Designing a nanobody against ribosomal protein uL23

The site on uL23 posed a problem of mixed chemistry. Nonpolar side chains from helices, strands and a loop lay among histidine, arginine, serine and aspartate, so a binder had to cover oily surface without stranding the polar groups beside it. The protein, from a bacterium of the Terrabacteria group, belongs to the large ribosomal subunit.

Target sequence: MNIHEIIRRPILTEKSVRGNEAGKYTFEVAPGANKLAVKQAVEGIFSVQVRKVNVINIPGRVRRRGRYTYTSARMRKAIVTLAPGQKIDLESLT

Starting nanobody: QVQLQESGGGLVQPGGSLRLSCAASGTLVSKYLMGWYRQAPGKERELVASIYGNGKIEYAESVEGRFTISRDNVKNTLYLQMNSLKPEDTAMYYCRDFGLFSWGQGTQVTVSS

Backbone model:
């Protein structure tokens, strides 16, 4: 799996943005991406040092829209903790 | 706000050369991993060349030896020099900044006799 295919998008919620202040950054990642692959991708893309990666699968959930039900998409999420003094500037995305 | 603007595409005969430019604003071309993609009609976009913040460069096998990626930090511009062009290189070419998840609008390259 190529480094450029692993990180799909940043996840920017109130909770995840609060974590940015503590050097933690959250991304949607490719299915099957492991911790090493995510670490290498983030280090290469952002030119930073990564201390820790946690990966989480978010299962699809049944949702309603009016009379219809559907299952929301599954997602693989990674929380990346940077080495001290490292920062990713995601403010330009807002 | 980040903007990427490609230029330099056009019509060229096989064996010819073109130089694509990607002018960046709202970011520096040396900050994050950047690259060039192409998309031929009916096909998925494919990465053809990338340059890391530290200057490391990678090429797709299909273009290695013929294409050269570079950047000019003063002009804040990413380049793709395309030599020995083949009809198979015909595609819309896009500039991408991976760290800002940003794409340019694309520039058309057509290689035809």
């Amino acid at each position: 799996m190529n480094i450029h295919e692993i990180i799909r998008r940043p996840i920017l919620t109130e909770k995840s943005v609060r974590g940015n202040e503590a050097g933690k950054y959250t991304f949607e990642v490719a299915p099957g991406a492991n911790k090493l692959a995510v670490k290498q991708a983030v280090e290469g893309i952002f030119s930073v040092q990564v201390r820790k990666v946690n990966v989480i699968n978010i299962p699809g959930r049944v949702r309603r829209r009016g009379r219809y039900t559907y299952t929301s998409a599954r997602m693989r999420k990674a929380i990346v903790t940077l080495a001290p003094g490292q920062k990713i500037d995601l403010e330009s995305l807002t | 706000q980040v903007q990427l603007q490609e230029s330099g595409g056009g019509l060229v005969q096989p064996g010819g050369s073109l130089r694509l430019s990607c002018a960046a604003s709202g970011t520096l071309v040396s900050k994050y991993l950047m690259g060039w993609y192409r998309q031929a009609p009916g096909k998925e976009r494919e990465l053809v060349a990338s340059i890391y913040g530290n200057g490391k460069i990678e090429y797709a096998e299909s273009v290695e030896g013929r294409f050269t990626i570079s950047r000019d930090n003063v002009k804040n511009t990413l380049y793709l020099q395309m030599n020995s062009l083949k009809p198979e290189d015909t595609a819309m070419y896009y500039c991408r900044d991976f760290g800002l998840f940003s794409w340019g609008q694309g520039t058309q390259v057509t290689v035809s006799s």

Residues are numbered sequentially along each chain, without an antibody numbering scheme. All structures and binding outcomes came from a computer model, and none was measured.

In the starting nanobody's CDR1, K31 formed a salt bridge with target D89, Y32 lay against target F46 and hydrogen-bonded to the D89 backbone, and L33 met target I45 through both packing and a backbone hydrogen bond. Framework L47 touched target H4, and Y52 in CDR2 covered target I3 and G44. In CDR3, F98 met target H4 and I45, L100 met target L93, and F101 sat among target I7, R8, R9, P10, F27, F46 and L93. Each design made changes to the nanobody that was the running best, initially this one.

1. L28T and K31R, both in CDR1, made the nanobody less likely to bind, by the model. Position 28 had no lasting contact with either side chain, while R31 failed to keep the lysine's salt bridge to target D89. Preserving a charge did not preserve its pairing, although the loss could not be assigned to either change alone.

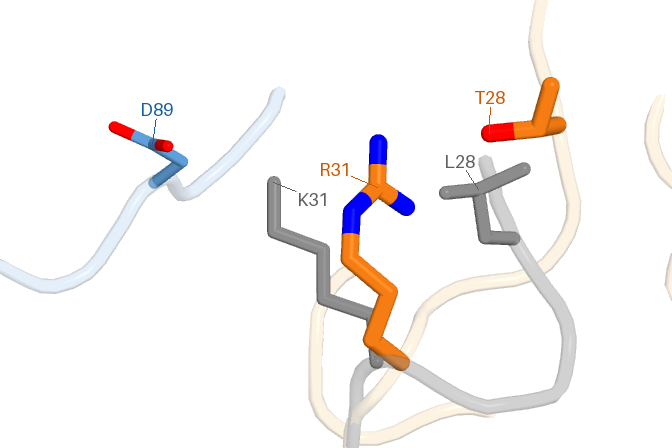
K31R and L28T are shown with target D89, with old side chains gray, new ones orange and target residues blue. These views use one predicted model apiece and draw its polar contacts as dashes; the text follows the consensus of the predictions, so the two can differ.

2. With G53T in CDR2 and F101W in CDR3, predicted binding became far less likely. The model could not place the nanobody reliably. G53 had only grazed target S47, whereas F101 had been surrounded by residues including target P10, F27 and F46, where the larger indole may not have fitted.

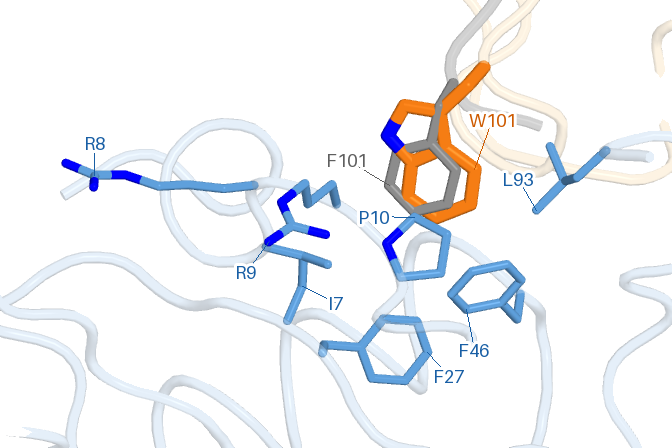
F101W is shown with target I7, R8, R9, P10, F27, F46 and L93.

3. Y32R in CDR1, paired with F101I, was also far less likely to bind, by the model. No dependable complex emerged. Both aromatic rings that had met target F46 were gone, and a charged chain and a branched aliphatic one were plausibly poor substitutes for their flat faces.

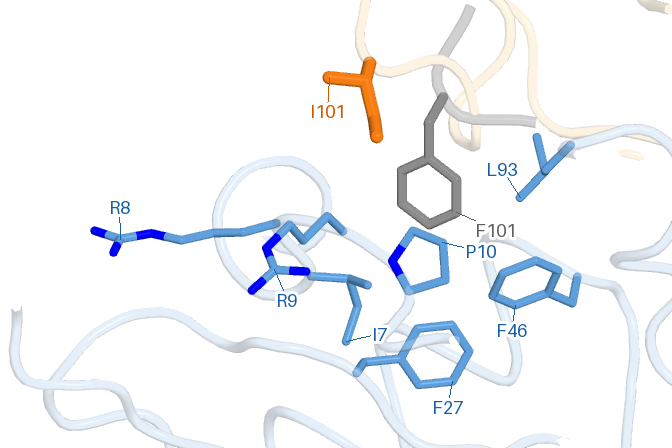
F101I, overlaid on the earlier pose, is shown with target I7, R8, R9, P10, F27, F46 and L93.

4. G53Q in CDR2 and L100R in CDR3 gave a design that the model judged more likely to bind. Q53 rested against target S47, which glycine had scarcely reached. R100 kept the leucine's contact with target L93 and added a salt bridge and a backbone hydrogen bond to target D89, as suits a long chain with a charged tip. This became the running best.

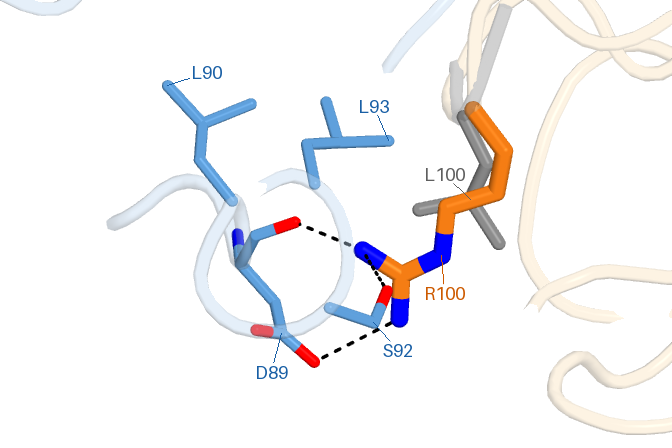
L100R is shown with target D89, L90, S92 and L93.

5. L33K alone left the nanobody far less likely to bind, by the model. Its position on the target became uncertain. The CDR1 leucine had packed against target I45 beside a backbone hydrogen bond, and a charged amine was probably costly in that nonpolar setting.

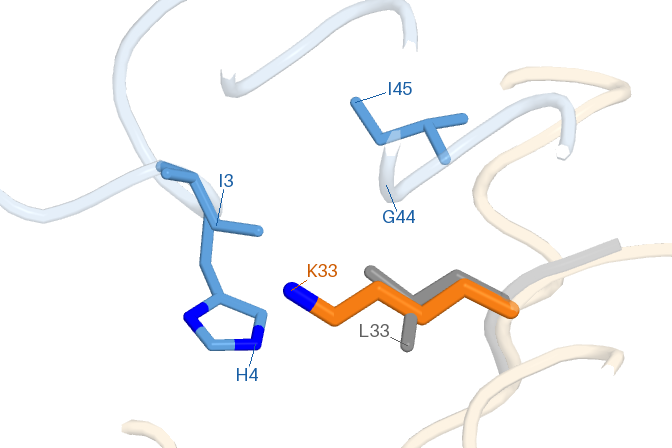
L33K, overlaid on the earlier pose, is shown with target I3, H4, G44 and I45.

6. When L33K was combined with R100N, the model rated binding less likely than for the running best. K33 kept the backbone bond and packing with target I45, while N100 exchanged target D89 and L93 for a hydrogen bond to target S92. Nanobody S50 lost a hydrogen bond to target H4, and nanobody Y52 lost target I3. The setback was milder than with L33K alone, so asparagine helped in this background.

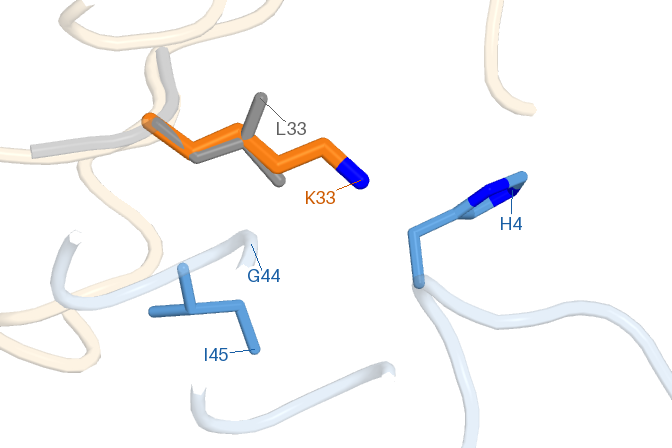
L33K is shown with target H4, G44 and I45.

7. L33V with R100K made binding far less likely in the model, which found no convincing arrangement of the pair. Valine may have been too short to fill the leucine's place against target I45, and lysine may not have reproduced the arginine's bonds to target D89.

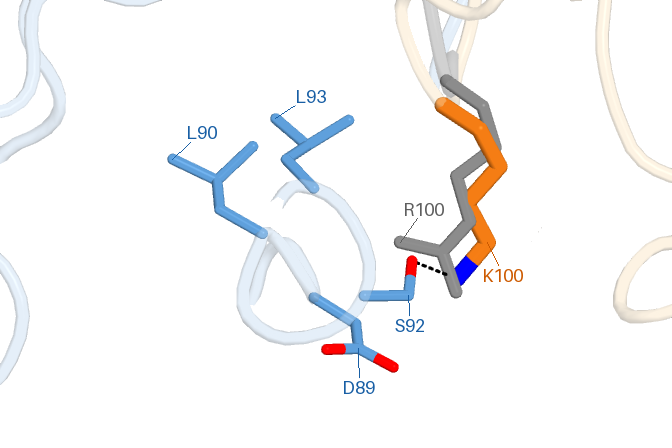
R100K is shown with target D89, L90, S92 and L93.

8. Q53G, a return to the original CDR2 residue, left the nanobody about as likely to bind, by the model. Contact with target S47 dwindled, and the salt bridge from nanobody K31 to target D89 disappeared. Neither seemed essential, which pointed to L100R as the main source of the gain in design 4. The running best kept Q53.

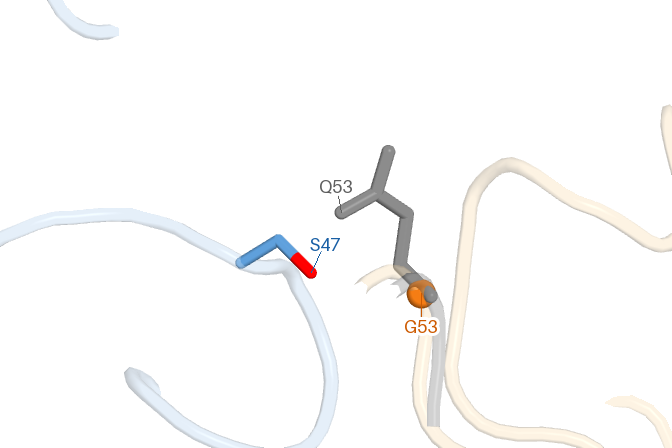
Q53G is shown with target S47.

9. The model found E58R in CDR2, together with F101I, far less likely to bind. It gave no trustworthy placement. E58 had merely brushed target H4, so suspicion fell on the loss of the well-surrounded F101 ring, although the charge reversal could also have contributed.

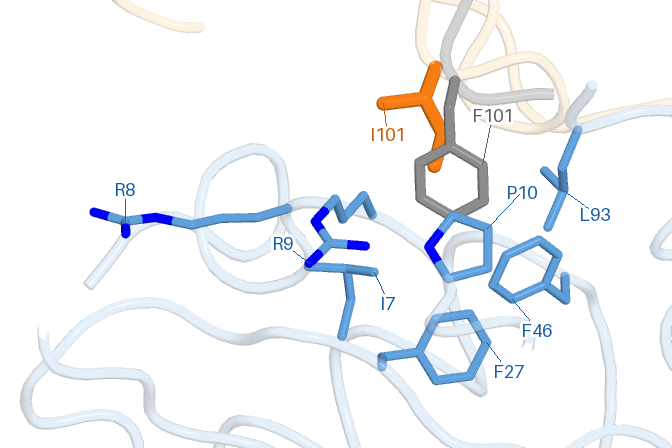
F101I is shown with target I7, R8, R9, P10, F27, F46 and L93.

10. L28S in CDR1 and R100N in CDR3 produced a nanobody more likely to bind, by the model. S28, like the leucine, made no steady contact. N100 hydrogen-bonded to target S92 in place of the arginine's contacts with target D89 and L93, and nanobody Y32 lost its bond to the D89 backbone. The contacts did not explain the gain, though design 6 had also hinted that asparagine suited this position. Both changes entered the running best.

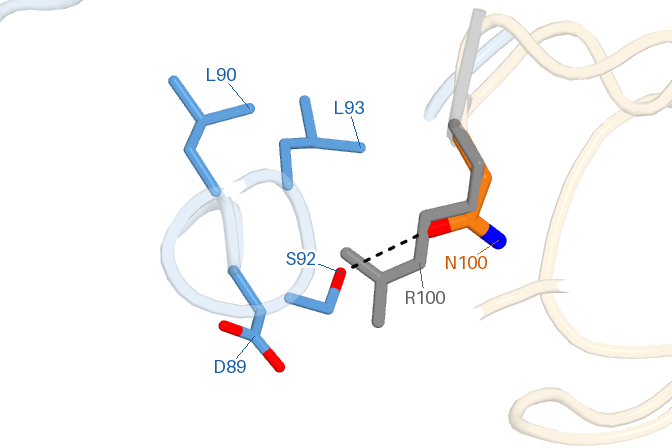
R100N is shown with target D89, L90, S92 and L93.

11. After L33A, binding was far less likely, by the model. Alanine retained the backbone bond and some packing with target I45. Nearby, nanobody L47 moved from target H4 to N2, while nanobody S50 and Y52 gained contact with H4. The backbone bond was thus insufficient, and the leucine's bulk probably helped seat this part of the interface.

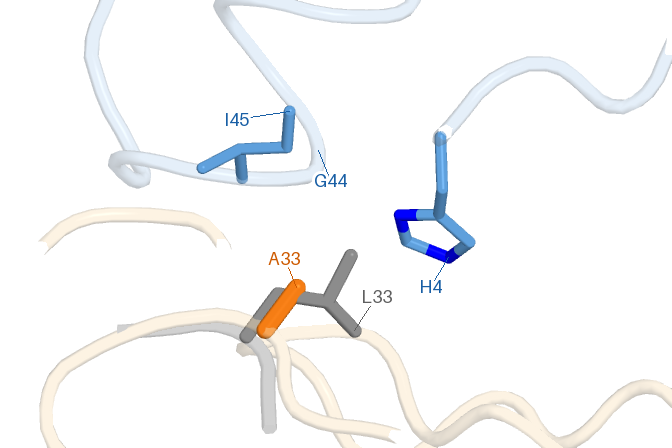
L33A is shown with target H4, G44 and I45.

12. L33F was likewise far less likely to bind, by the model. The complex could no longer be predicted with confidence. Since smaller and larger nonpolar residues had both fared badly, the space beside target I45 appeared to select for shape as well as hydrophobicity.

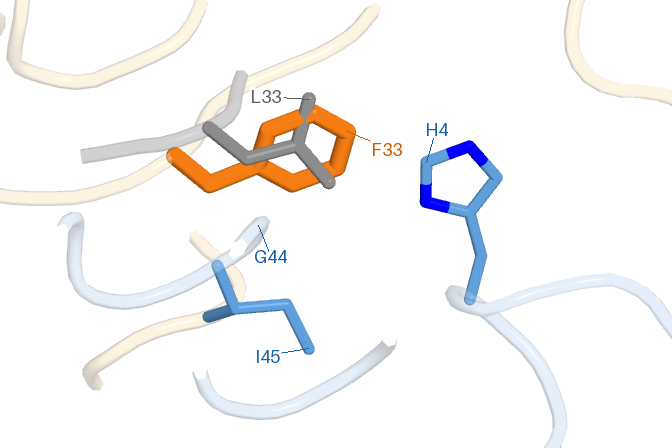
L33F is shown with target H4, G44 and I45.

13. Y52S in CDR2 with F101W made the modelled nanobody far less likely to bind. No reliable pose remained. Serine removed the ring that had covered target G44, while tryptophan may again have crowded the hollow around target F27 and F46.

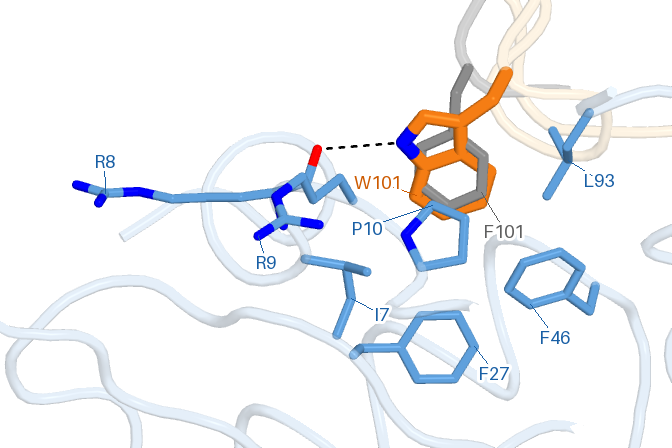
F101W is shown with target I7, R8, R9, P10, F27, F46 and L93.

14. Y52R on its own was more likely to bind, by the model. Arginine kept the contact with target G44 but gave up target I3, and nanobody S50 gained packing against target H4. No new salt bridge appeared, so the benefit may have come from a flexible chain letting CDR2 settle closer to H4. This became the running best.

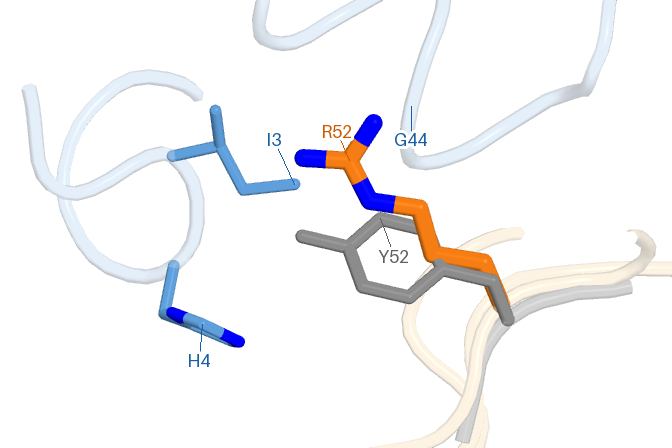
Y52R is shown with target I3, H4 and G44.

15. For Y32E with F101V, the model made binding far less likely and could not settle on a complex. Y32 had by then been lying against target I45 and F46, an unpromising place for a carboxylate. Valine probably left much of the space occupied by F101 empty.

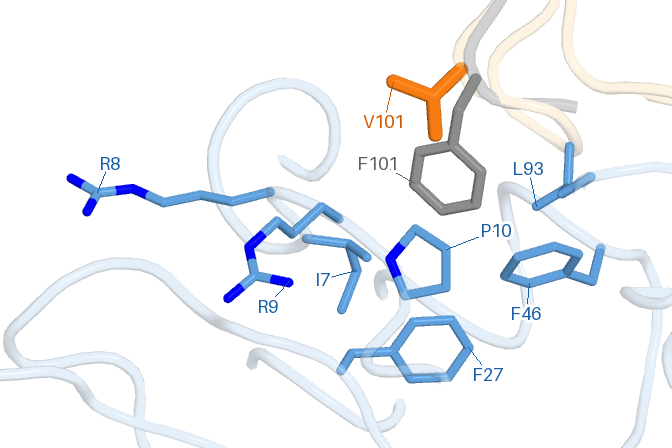
F101V, overlaid on the earlier pose, is shown with target I7, R8, R9, P10, F27, F46 and L93.

16. L33I and F101H together were far less likely to bind, by the model. The binding geometry was left unresolved. Isoleucine moved the side-chain branch closer to the backbone beside target I45, and histidine offered a smaller, polar ring to a largely nonpolar hollow. Either could have been responsible.

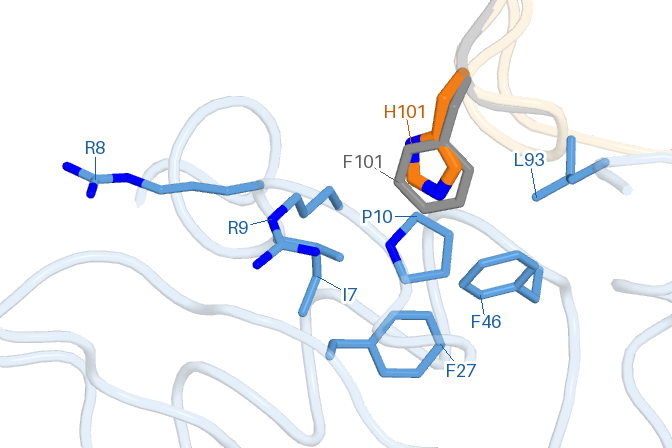
F101H, overlaid on the earlier pose, is shown with target I7, R8, R9, P10, F27, F46 and L93.

17. L33P in CDR1 with F98W in CDR3 gave a design far less likely to bind, by the model. It had no credible docking position. Proline lacks an amide hydrogen and restricts the main chain, which could have upset the backbone bond to target I45. Tryptophan also added bulk where F98 had met target H4 and I45.

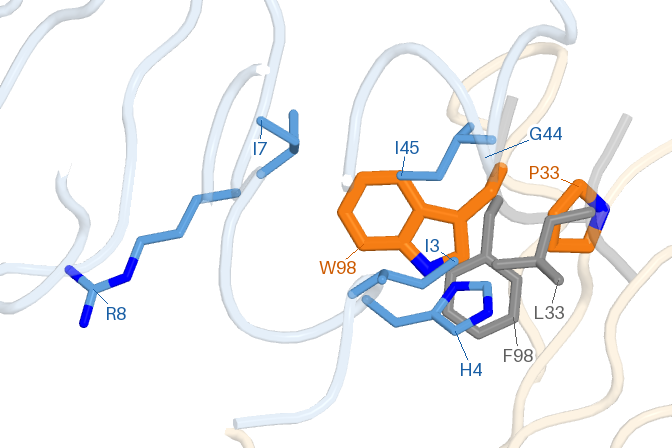
F98W and L33P are shown with target I3, H4, I7, R8, G44 and I45.

18. Y32R and L33M, neighbors in CDR1, made predicted binding far less likely. The model again offered no secure placement. The changes put a charge and an unbranched, flexible chain where tyrosine and leucine had covered target I45 and F46, probably loosening that fit.

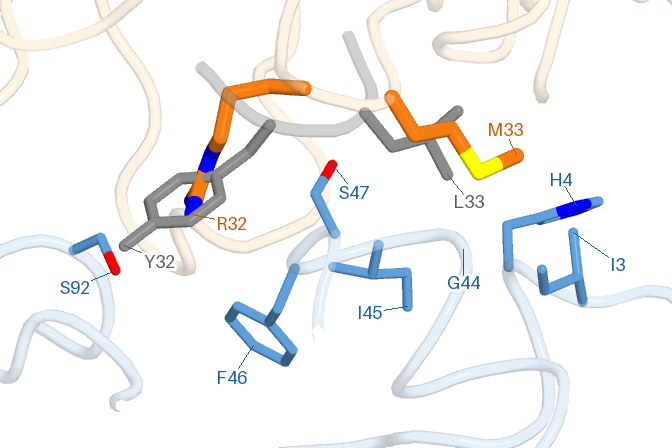
L33M and Y32R are shown with target I3, H4, G44, I45, F46, S47 and S92.

Design 14 was the best overall and, by the model, far more likely to bind than the starting nanobody. It carried L28S, Y52R, G53Q and L100N, and its interface was predicted with confidence.

Final nanobody: QVQLQESGGGLVQPGGSLRLSCAASGTSVSKYLMGWYRQAPGKERELVASIRQNGKIEYAESVEGRFTISRDNVKNTLYLQMNSLKPEDTAMYYCRDFGNFSWGQGTQVTVSS

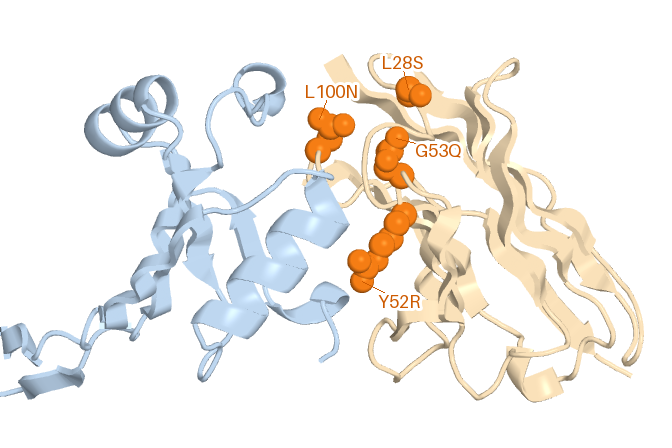
The final complex is shown with the target pale blue, the nanobody pale orange and the side chains that differ from the start as orange spheres.

The predictions favored a nonpolar core on the nanobody, with F101 among target I7, R9, P10, F27, F46 and L93, L33 against target I45 with its backbone bond intact, Y32 over target I45 and F46, and F98 against target H4 and I45. The case for leucine at 33 was the firmest, since lysine, alanine and phenylalanine each did badly as single changes. Every design that replaced F101, Y32 or F98 also did badly, but always with a second change present.

Around this core, nanobody L47 and S50 met target H4, and the model favored polar side chains nearby. Arginine was preferred to tyrosine at nanobody position 52, beside target G44, while either glutamine or glycine served at 53, by target S47. Asparagine at 100 and serine at 28 helped as a pair, though neither made a steady contact in the final complex, and no salt bridge to target D89 was required. The predictions argued for varying this rim and against changing the size, shape or charge of the core side chains.